A binder at this site on the TerB family tellurite resistance protein from Clostridium faces a mixed surface. Helices present leucines and phenylalanines alongside glutamates, aspartate and glutamines, so nonpolar side chains must be covered without stranding polar groups away from water. The binder here was a three-helix miniprotein of 65 residues. All structures and binding outcomes below came from computational prediction, and none was measured.

Target sequence: MNIREILKTEDSKLNFLRGLIRLSKIDGNVSDEEKLFFSQTAVQLEMKEESISLLENCWLSDEKIEVEFKTKRESLFFIQQAVQLCAMDGVYHDNEIKEIKLLGNELGLLESSIEKIEIWVEDGLKWQALGEHLLDIEA

Starting binder sequence: FSLKTIAIYLIALGASAPEAIKFAKDIIELAKKLGKSEEDQKKIIKKKLKEAGIYYKKLREAANQ

Computed backbone of the complex, before any changes:
């Protein structure tokens, strides 16, 4: 299942990216250089100019970033990708956990659904680590 | 440039989250290896991200064939 099969509209893609940008800002502000780079390369996203401007504003503005999706499938997919993004760098911080749960609540998702996704991501990381370990079991 | 910011840009280009994180880590590692200054490292990151944009564009075009 890929992003294009689940996020079928420009509005869904826009909301998805807005949510990820919100999560990236938890650790601190995005640098002026990162904002400039995004503005200079936004054409590569192959989105409408209006959508690109809204994404640029998400990086630049201090306003609260709110997201919505038309379906729970899209909302659950967003949470799934968000947890992977935050957890796969090896550190899944309390602030990120709190923000992802807040986002899930704002999207109308049950906390138990978010917890199931978190478990699935954690199990996947453990599965990958075990696979790597097994290559060395007879070292 | 942070790992998450680079990864989000790659996701916007069309990568999955796991793919984007792995690619972002590789870009940062390359920039640290080749860049003699913080400015040089930033230039390398920007260059690799622009190259990624071209790559994902080609993948999208091939998928539409």

In the starting model, the binder's first helix lay against target Leu20, Phe37, Phe38 and Leu85, its second met target Met88, and its third ran past target Glu33. Each variant was built on and compared with the running best, initially this design. Residues below belong to the binder unless assigned to the target.

The first variant, A15I with G53Q, was a poorer predicted binder. Ile15, in a loop, lost alanine's faint contact with target Ile3, while Gln53 in the third helix packed against target Gln44. Tyr9 also lost its hydrogen bonding to target Thr41. Neither change could be blamed separately.

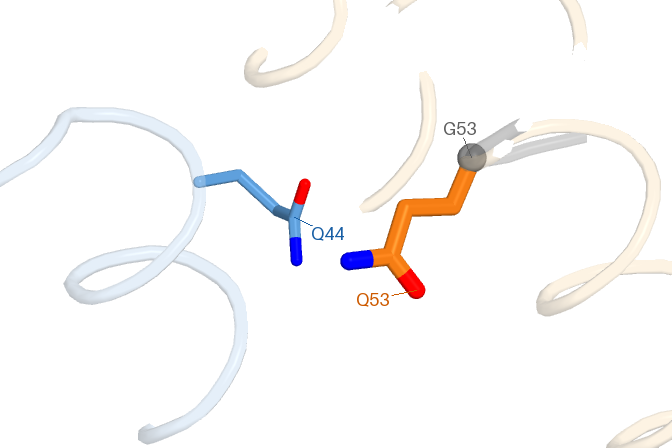
G53Q beside target Gln44, with the old binder laid onto the new pose and, as in all close-ups, the old residue gray, the new orange and the target blue. Each close-up shows one of several predicted models, with close polar atoms joined by dashes; the text counts only contacts that most of the models share.

A12V with A63K left predicted affinity about the same. In the first helix, Val12 kept alanine's contact with target Leu45, exchanged target Leu17 for Thr41 and formed a backbone hydrogen bond to target Arg4. Lys63 only grazed the target. The pose shifted, apparently accommodating the branched side chain without net benefit.

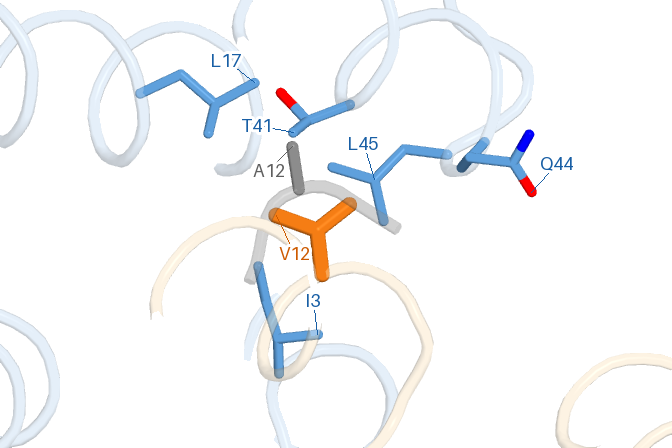
A12V among target Ile3, Leu17, Thr41, Gln44 and Leu45.

Predicted affinity fell with F1Y and K42I. The N-terminal tyrosine kept phenylalanine's contacts with target Glu33, Glu34 and Phe37. Ile42, in the third helix, still touched target Glu33 but could not form lysine's salt bridge. That loss was a plausible cause, although the pairing did not isolate it.

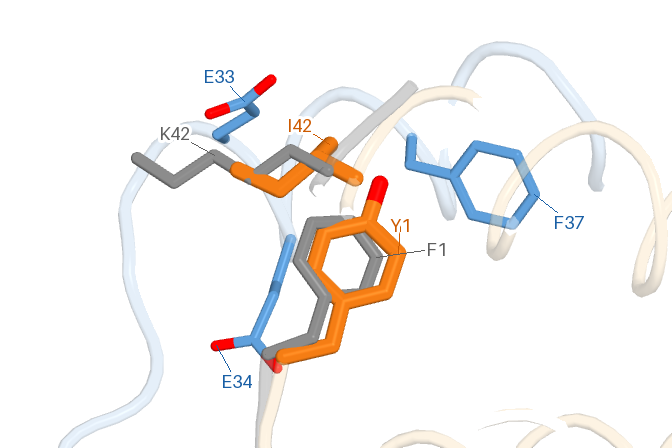
F1Y and K42I with target Glu33, Glu34 and Phe37.

K57H made no appreciable difference to predicted affinity. Histidine hydrogen-bonded to target Glu46, which the third-helix lysine had only brushed. Such a peripheral bond may do little more than replace one to water.

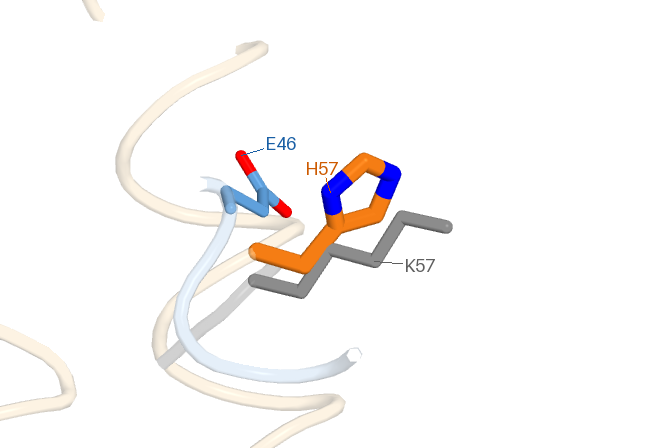
K57H near target Glu46.

The variant carrying P18Q and F23L, both in the second helix, was neither a better nor a poorer predicted binder. Gln18 gave up proline's packing against target Gln84 and Met88, suggesting that it was dispensable. Position 23 had no lasting target contact with either side chain.

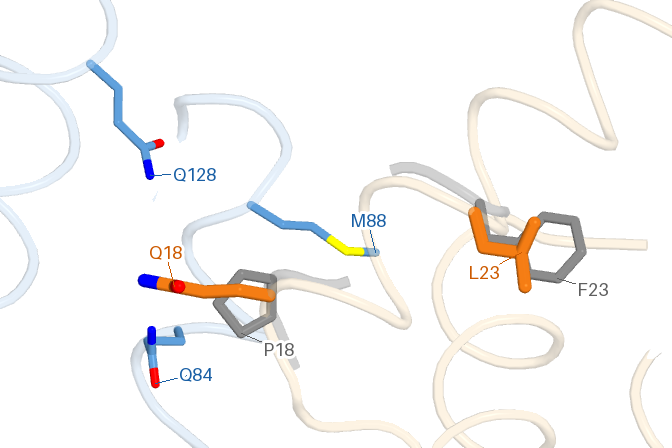
P18Q and F23L, with target Gln84, Met88 and Gln128.

With S16N and A17I, predicted affinity fell. Asn16 lost the loop serine's faint contacts, and Ile17, at the start of the second helix, packed against target Gln81 and Gln84 but lacked alanine's backbone hydrogen bond to Gln81. The pose shifted, perhaps to make room for the larger residues.

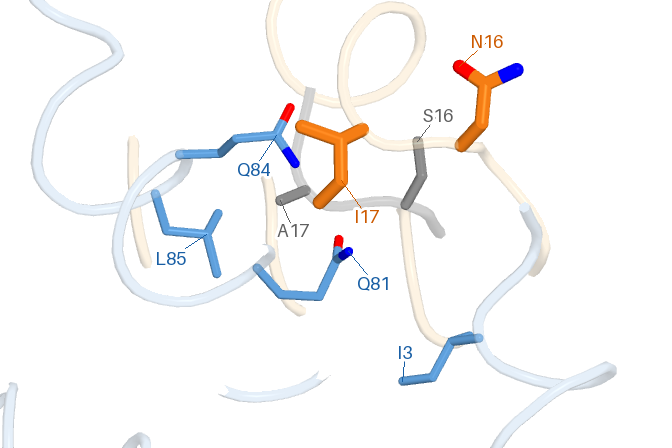
A17I and S16N, with target Ile3, Gln81, Gln84 and Leu85.

K4R gave a better predicted binder and became the running best. In the first helix, arginine retained lysine's salt bridges to target Asp89 and Glu96, though not the bridge to target Asp27 or the packing on Cys86. Its broad guanidinium group may suit the remaining carboxylates better. Ile8 and Ala12 also gained contact with target Phe38. Tyr9 again lost its hydrogen bonding to target Thr41, which therefore seemed inessential.

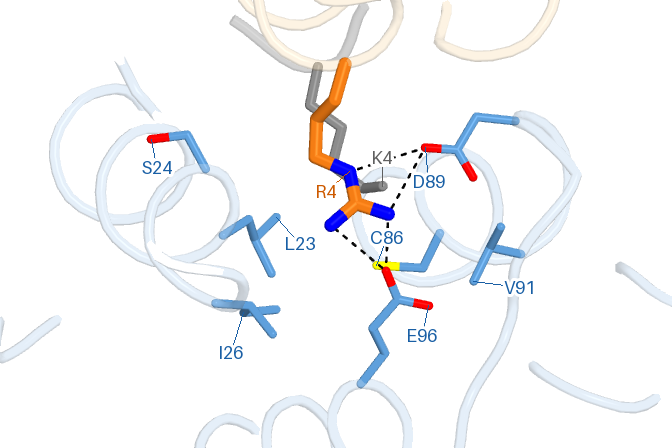
K4R amid target Ser24, Cys86, Asp89 and Glu96.

Predicted affinity rose again with T5I and A62K, and both were carried forward. Threonine in the first helix had hydrogen-bonded to target Glu34; isoleucine packed against that residue and target Phe37, while the Ser2 side chain took up a hydrogen bond to the glutamate. Covering the aromatic ring while keeping the carboxylate paired may explain the gain. Lys62 made no persistent target contact, but its contribution could not be excluded.

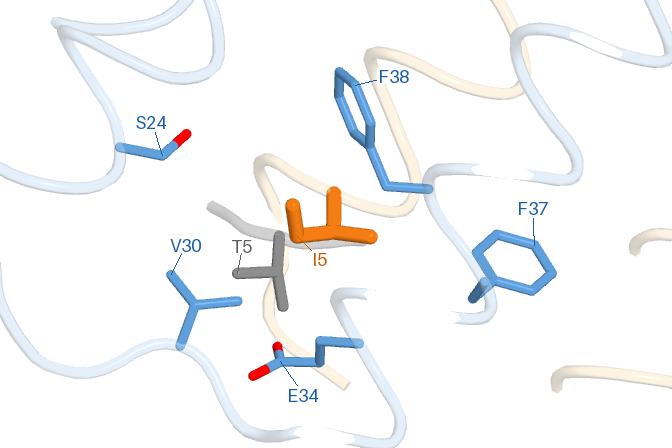
T5I with target Ser24, Val30, Glu34, Phe37 and Phe38.

L59K left predicted affinity essentially unchanged. Neither leucine nor lysine at this third-helix position engaged the target, so the added charge had no evident partner there.

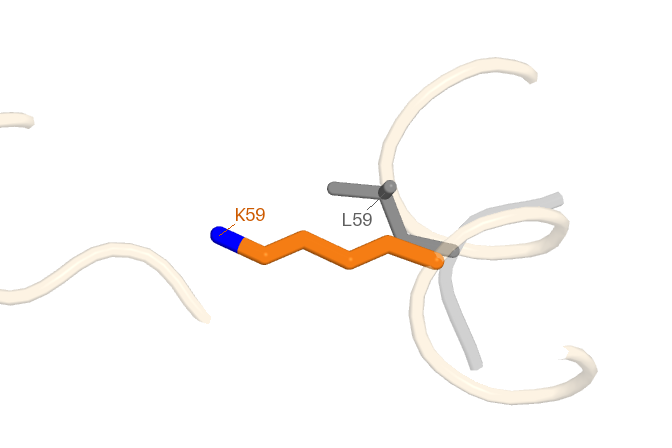
L59K, with no target residue close enough to be drawn.

A12V, now tested alone, also held predicted affinity level. Valine preserved the backbone hydrogen bond to target Arg4 and the packing on target Leu45, and added contact with target Thr41. There seemed to be room for a slightly larger nonpolar residue, but little reward.

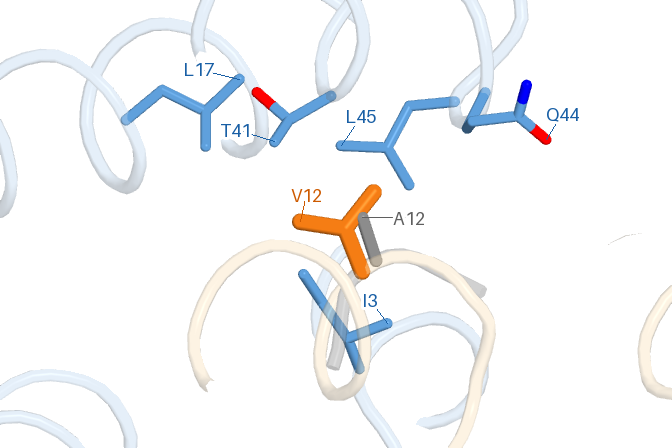
A12V on its own, near target Ile3, Leu17, Thr41, Gln44 and Leu45.

Combining F23L and L59K produced an equivalent predicted binder. Both positions remained out of steady contact with the target, consistent with the earlier neutral variants containing each change.

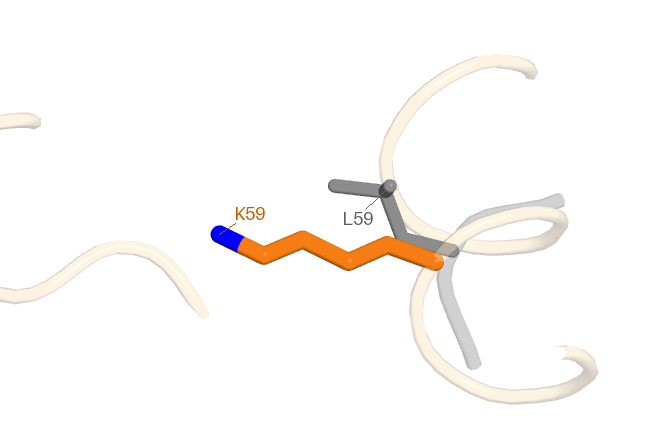
L59K in the combined variant, with no target residue near enough to show.

K42M lowered predicted affinity. Methionine, similar to lysine in length but uncharged, kept the packing against target Glu33 and lost the salt bridge. Together with the Ile42 variant, this suggested that the position needed its positive charge.

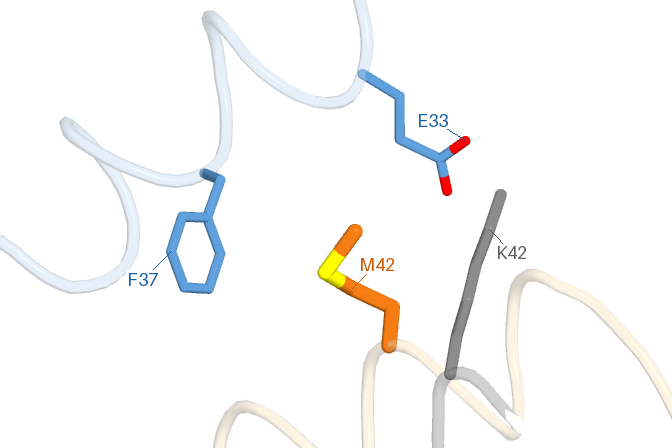
K42M beside target Glu33 and Phe37.

I8F was a poorer predicted binder. Isoleucine in the middle of the first helix had sat among target Leu20, Phe38 and Leu85; phenylalanine kept these neighbours and also reached target Leu23 and Ser24. However, Ile5 lost contact with target Phe37 and Tyr9 with target Gln40. The ring may have filled its pocket at the expense of the surrounding fit.

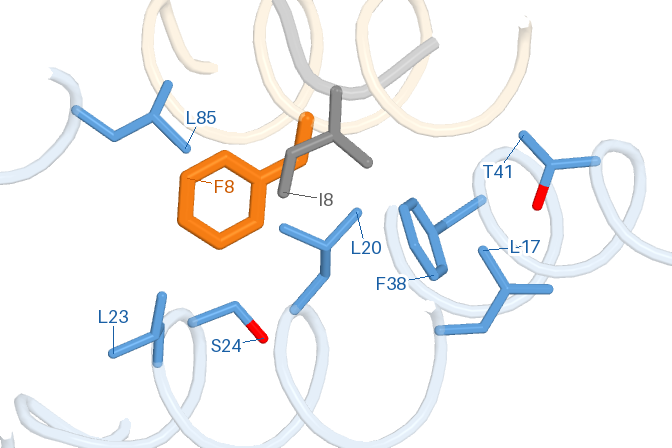
I8F among target Leu17, Leu20, Leu23, Ser24, Phe38, Thr41 and Leu85.

Predicted affinity fell sharply with I8L and A12N. No reliable pose emerged, so the new contacts could not be read. Both original residues had faced nonpolar side chains, Ile8 in its pocket and Ala12 at target Leu45. Altered shape at position 8, a poorly solvated amide at position 12, or both could have been responsible.

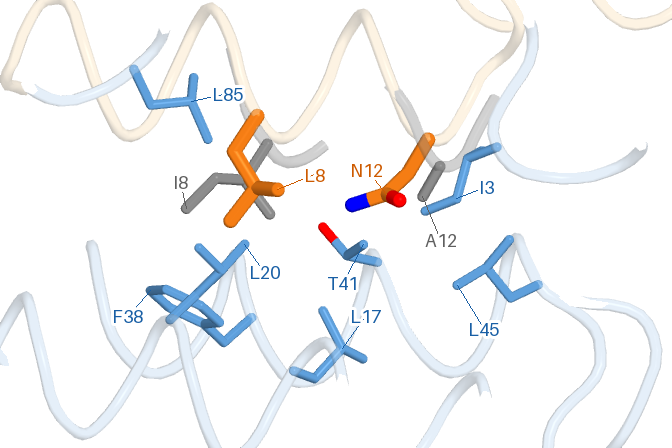
A12N and I8L, with target Leu17, Leu20, Phe38, Thr41, Leu45 and Leu85.

P18K had little effect on predicted affinity. Proline by now only skimmed target Gln84, and lysine made similarly slight contact with it and with target Trp127 and Gln128. As with glutamine, this position appeared tolerant.

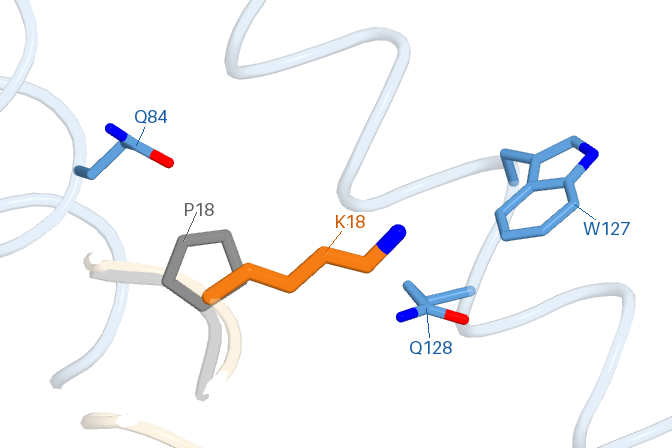
P18K near target Gln84, Trp127 and Gln128.

A7L made a far poorer predicted binder. The first-helix alanine had scarcely reached target Leu85, whereas leucine packed against both Leu85 and Met88 of the target, and Ala17 lost contact with target Gln84. Despite the matching nonpolar chemistry, the space was probably too tight for leucine.

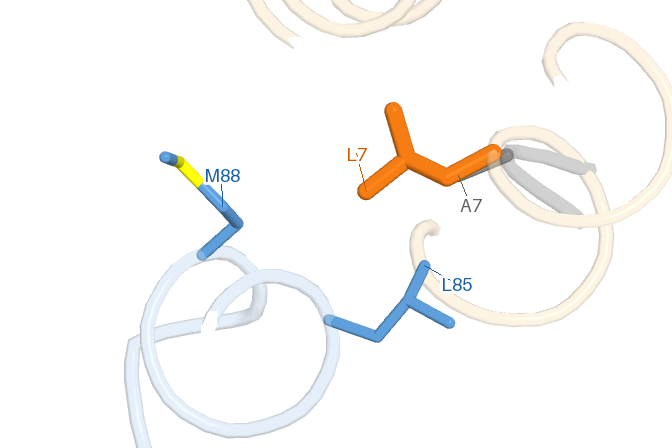
A7L against target Leu85 and Met88.

S2R with L13Y brought a large fall in predicted affinity. In the N-terminal loop, arginine replaced serine's side-chain hydrogen bond with salt bridges to target Asp27 and Glu34, keeping the backbone bond. Tyr13, in the first helix, packed against target Gln44 as leucine had. These apparently favorable contacts did not explain the fall, and neither change was tested alone.

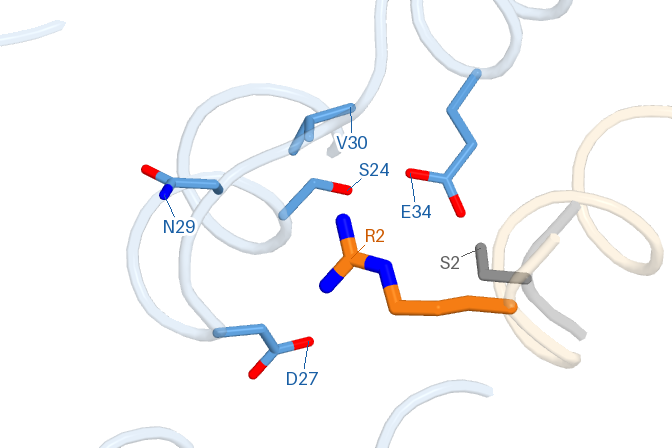
S2R with target Ser24, Asp27, Asn29, Val30 and Glu34.

L10Y with K48A raised predicted affinity, and the pair was kept. Neither position, in the first and third helices respectively, held contact with the target before or after. Elsewhere, Ile11 exchanged target Ile3 for Phe16, and Leu13 gained a backbone hydrogen bond to target Arg4. The effect was probably indirect, perhaps through the packing of the binder's own helices, and could not be assigned to either change.

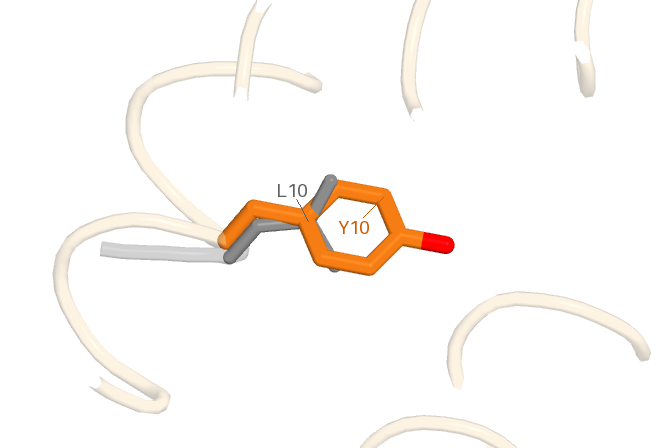
L10Y, with no target residue within drawing range.

This variant was the best overall, carrying K4R, T5I, L10Y, K48A and A62K. It was a far better predicted binder than the starting design, with a confidently modelled interface.

Final binder sequence: FSLRIIAIYYIALGASAPEAIKFAKDIIELAKKLGKSEEDQKKIIKKALKEAGIYYKKLREKANQ

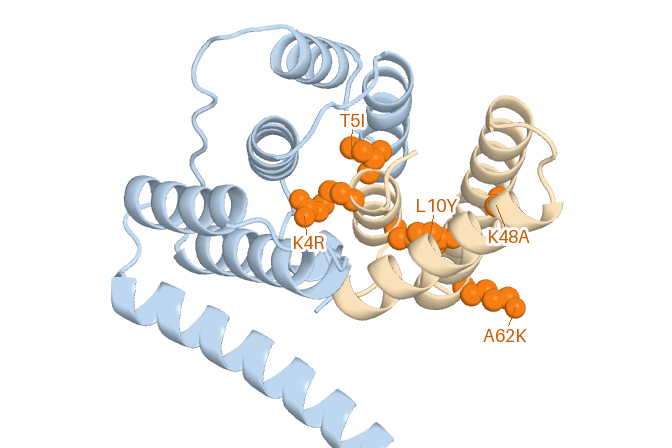
The final complex, with the target pale blue, the binder pale orange and side chains that differ from the start as orange spheres.

For this target, the predictions favor a closely fitted nonpolar first helix flanked by positive charges. Ile5 covers target Phe37 and Trp59, Ile8 sits among target Leu20, Phe38 and Leu85, and Tyr9 lies across target Phe37 and Thr41, with Ile11 and Ile21 extending the nonpolar contact around target Leu85. Position 7 is best kept as small as alanine, while position 12 accepts alanine or valine. Arginine is preferred at position 4, facing target Asp89 and Glu96, and lysine at position 42, facing target Glu33, with Ser2 hydrogen-bonding to target Glu34. Positions 18, 23, 57 and 59 appear permissive.

The predictions disfavor extra bulk at positions 7 and 8, even when it adds contacts, and loss of the charge at position 42. The pairs I8L with A12N and S2R with L13Y are also best avoided, although the responsible change in each remains unknown.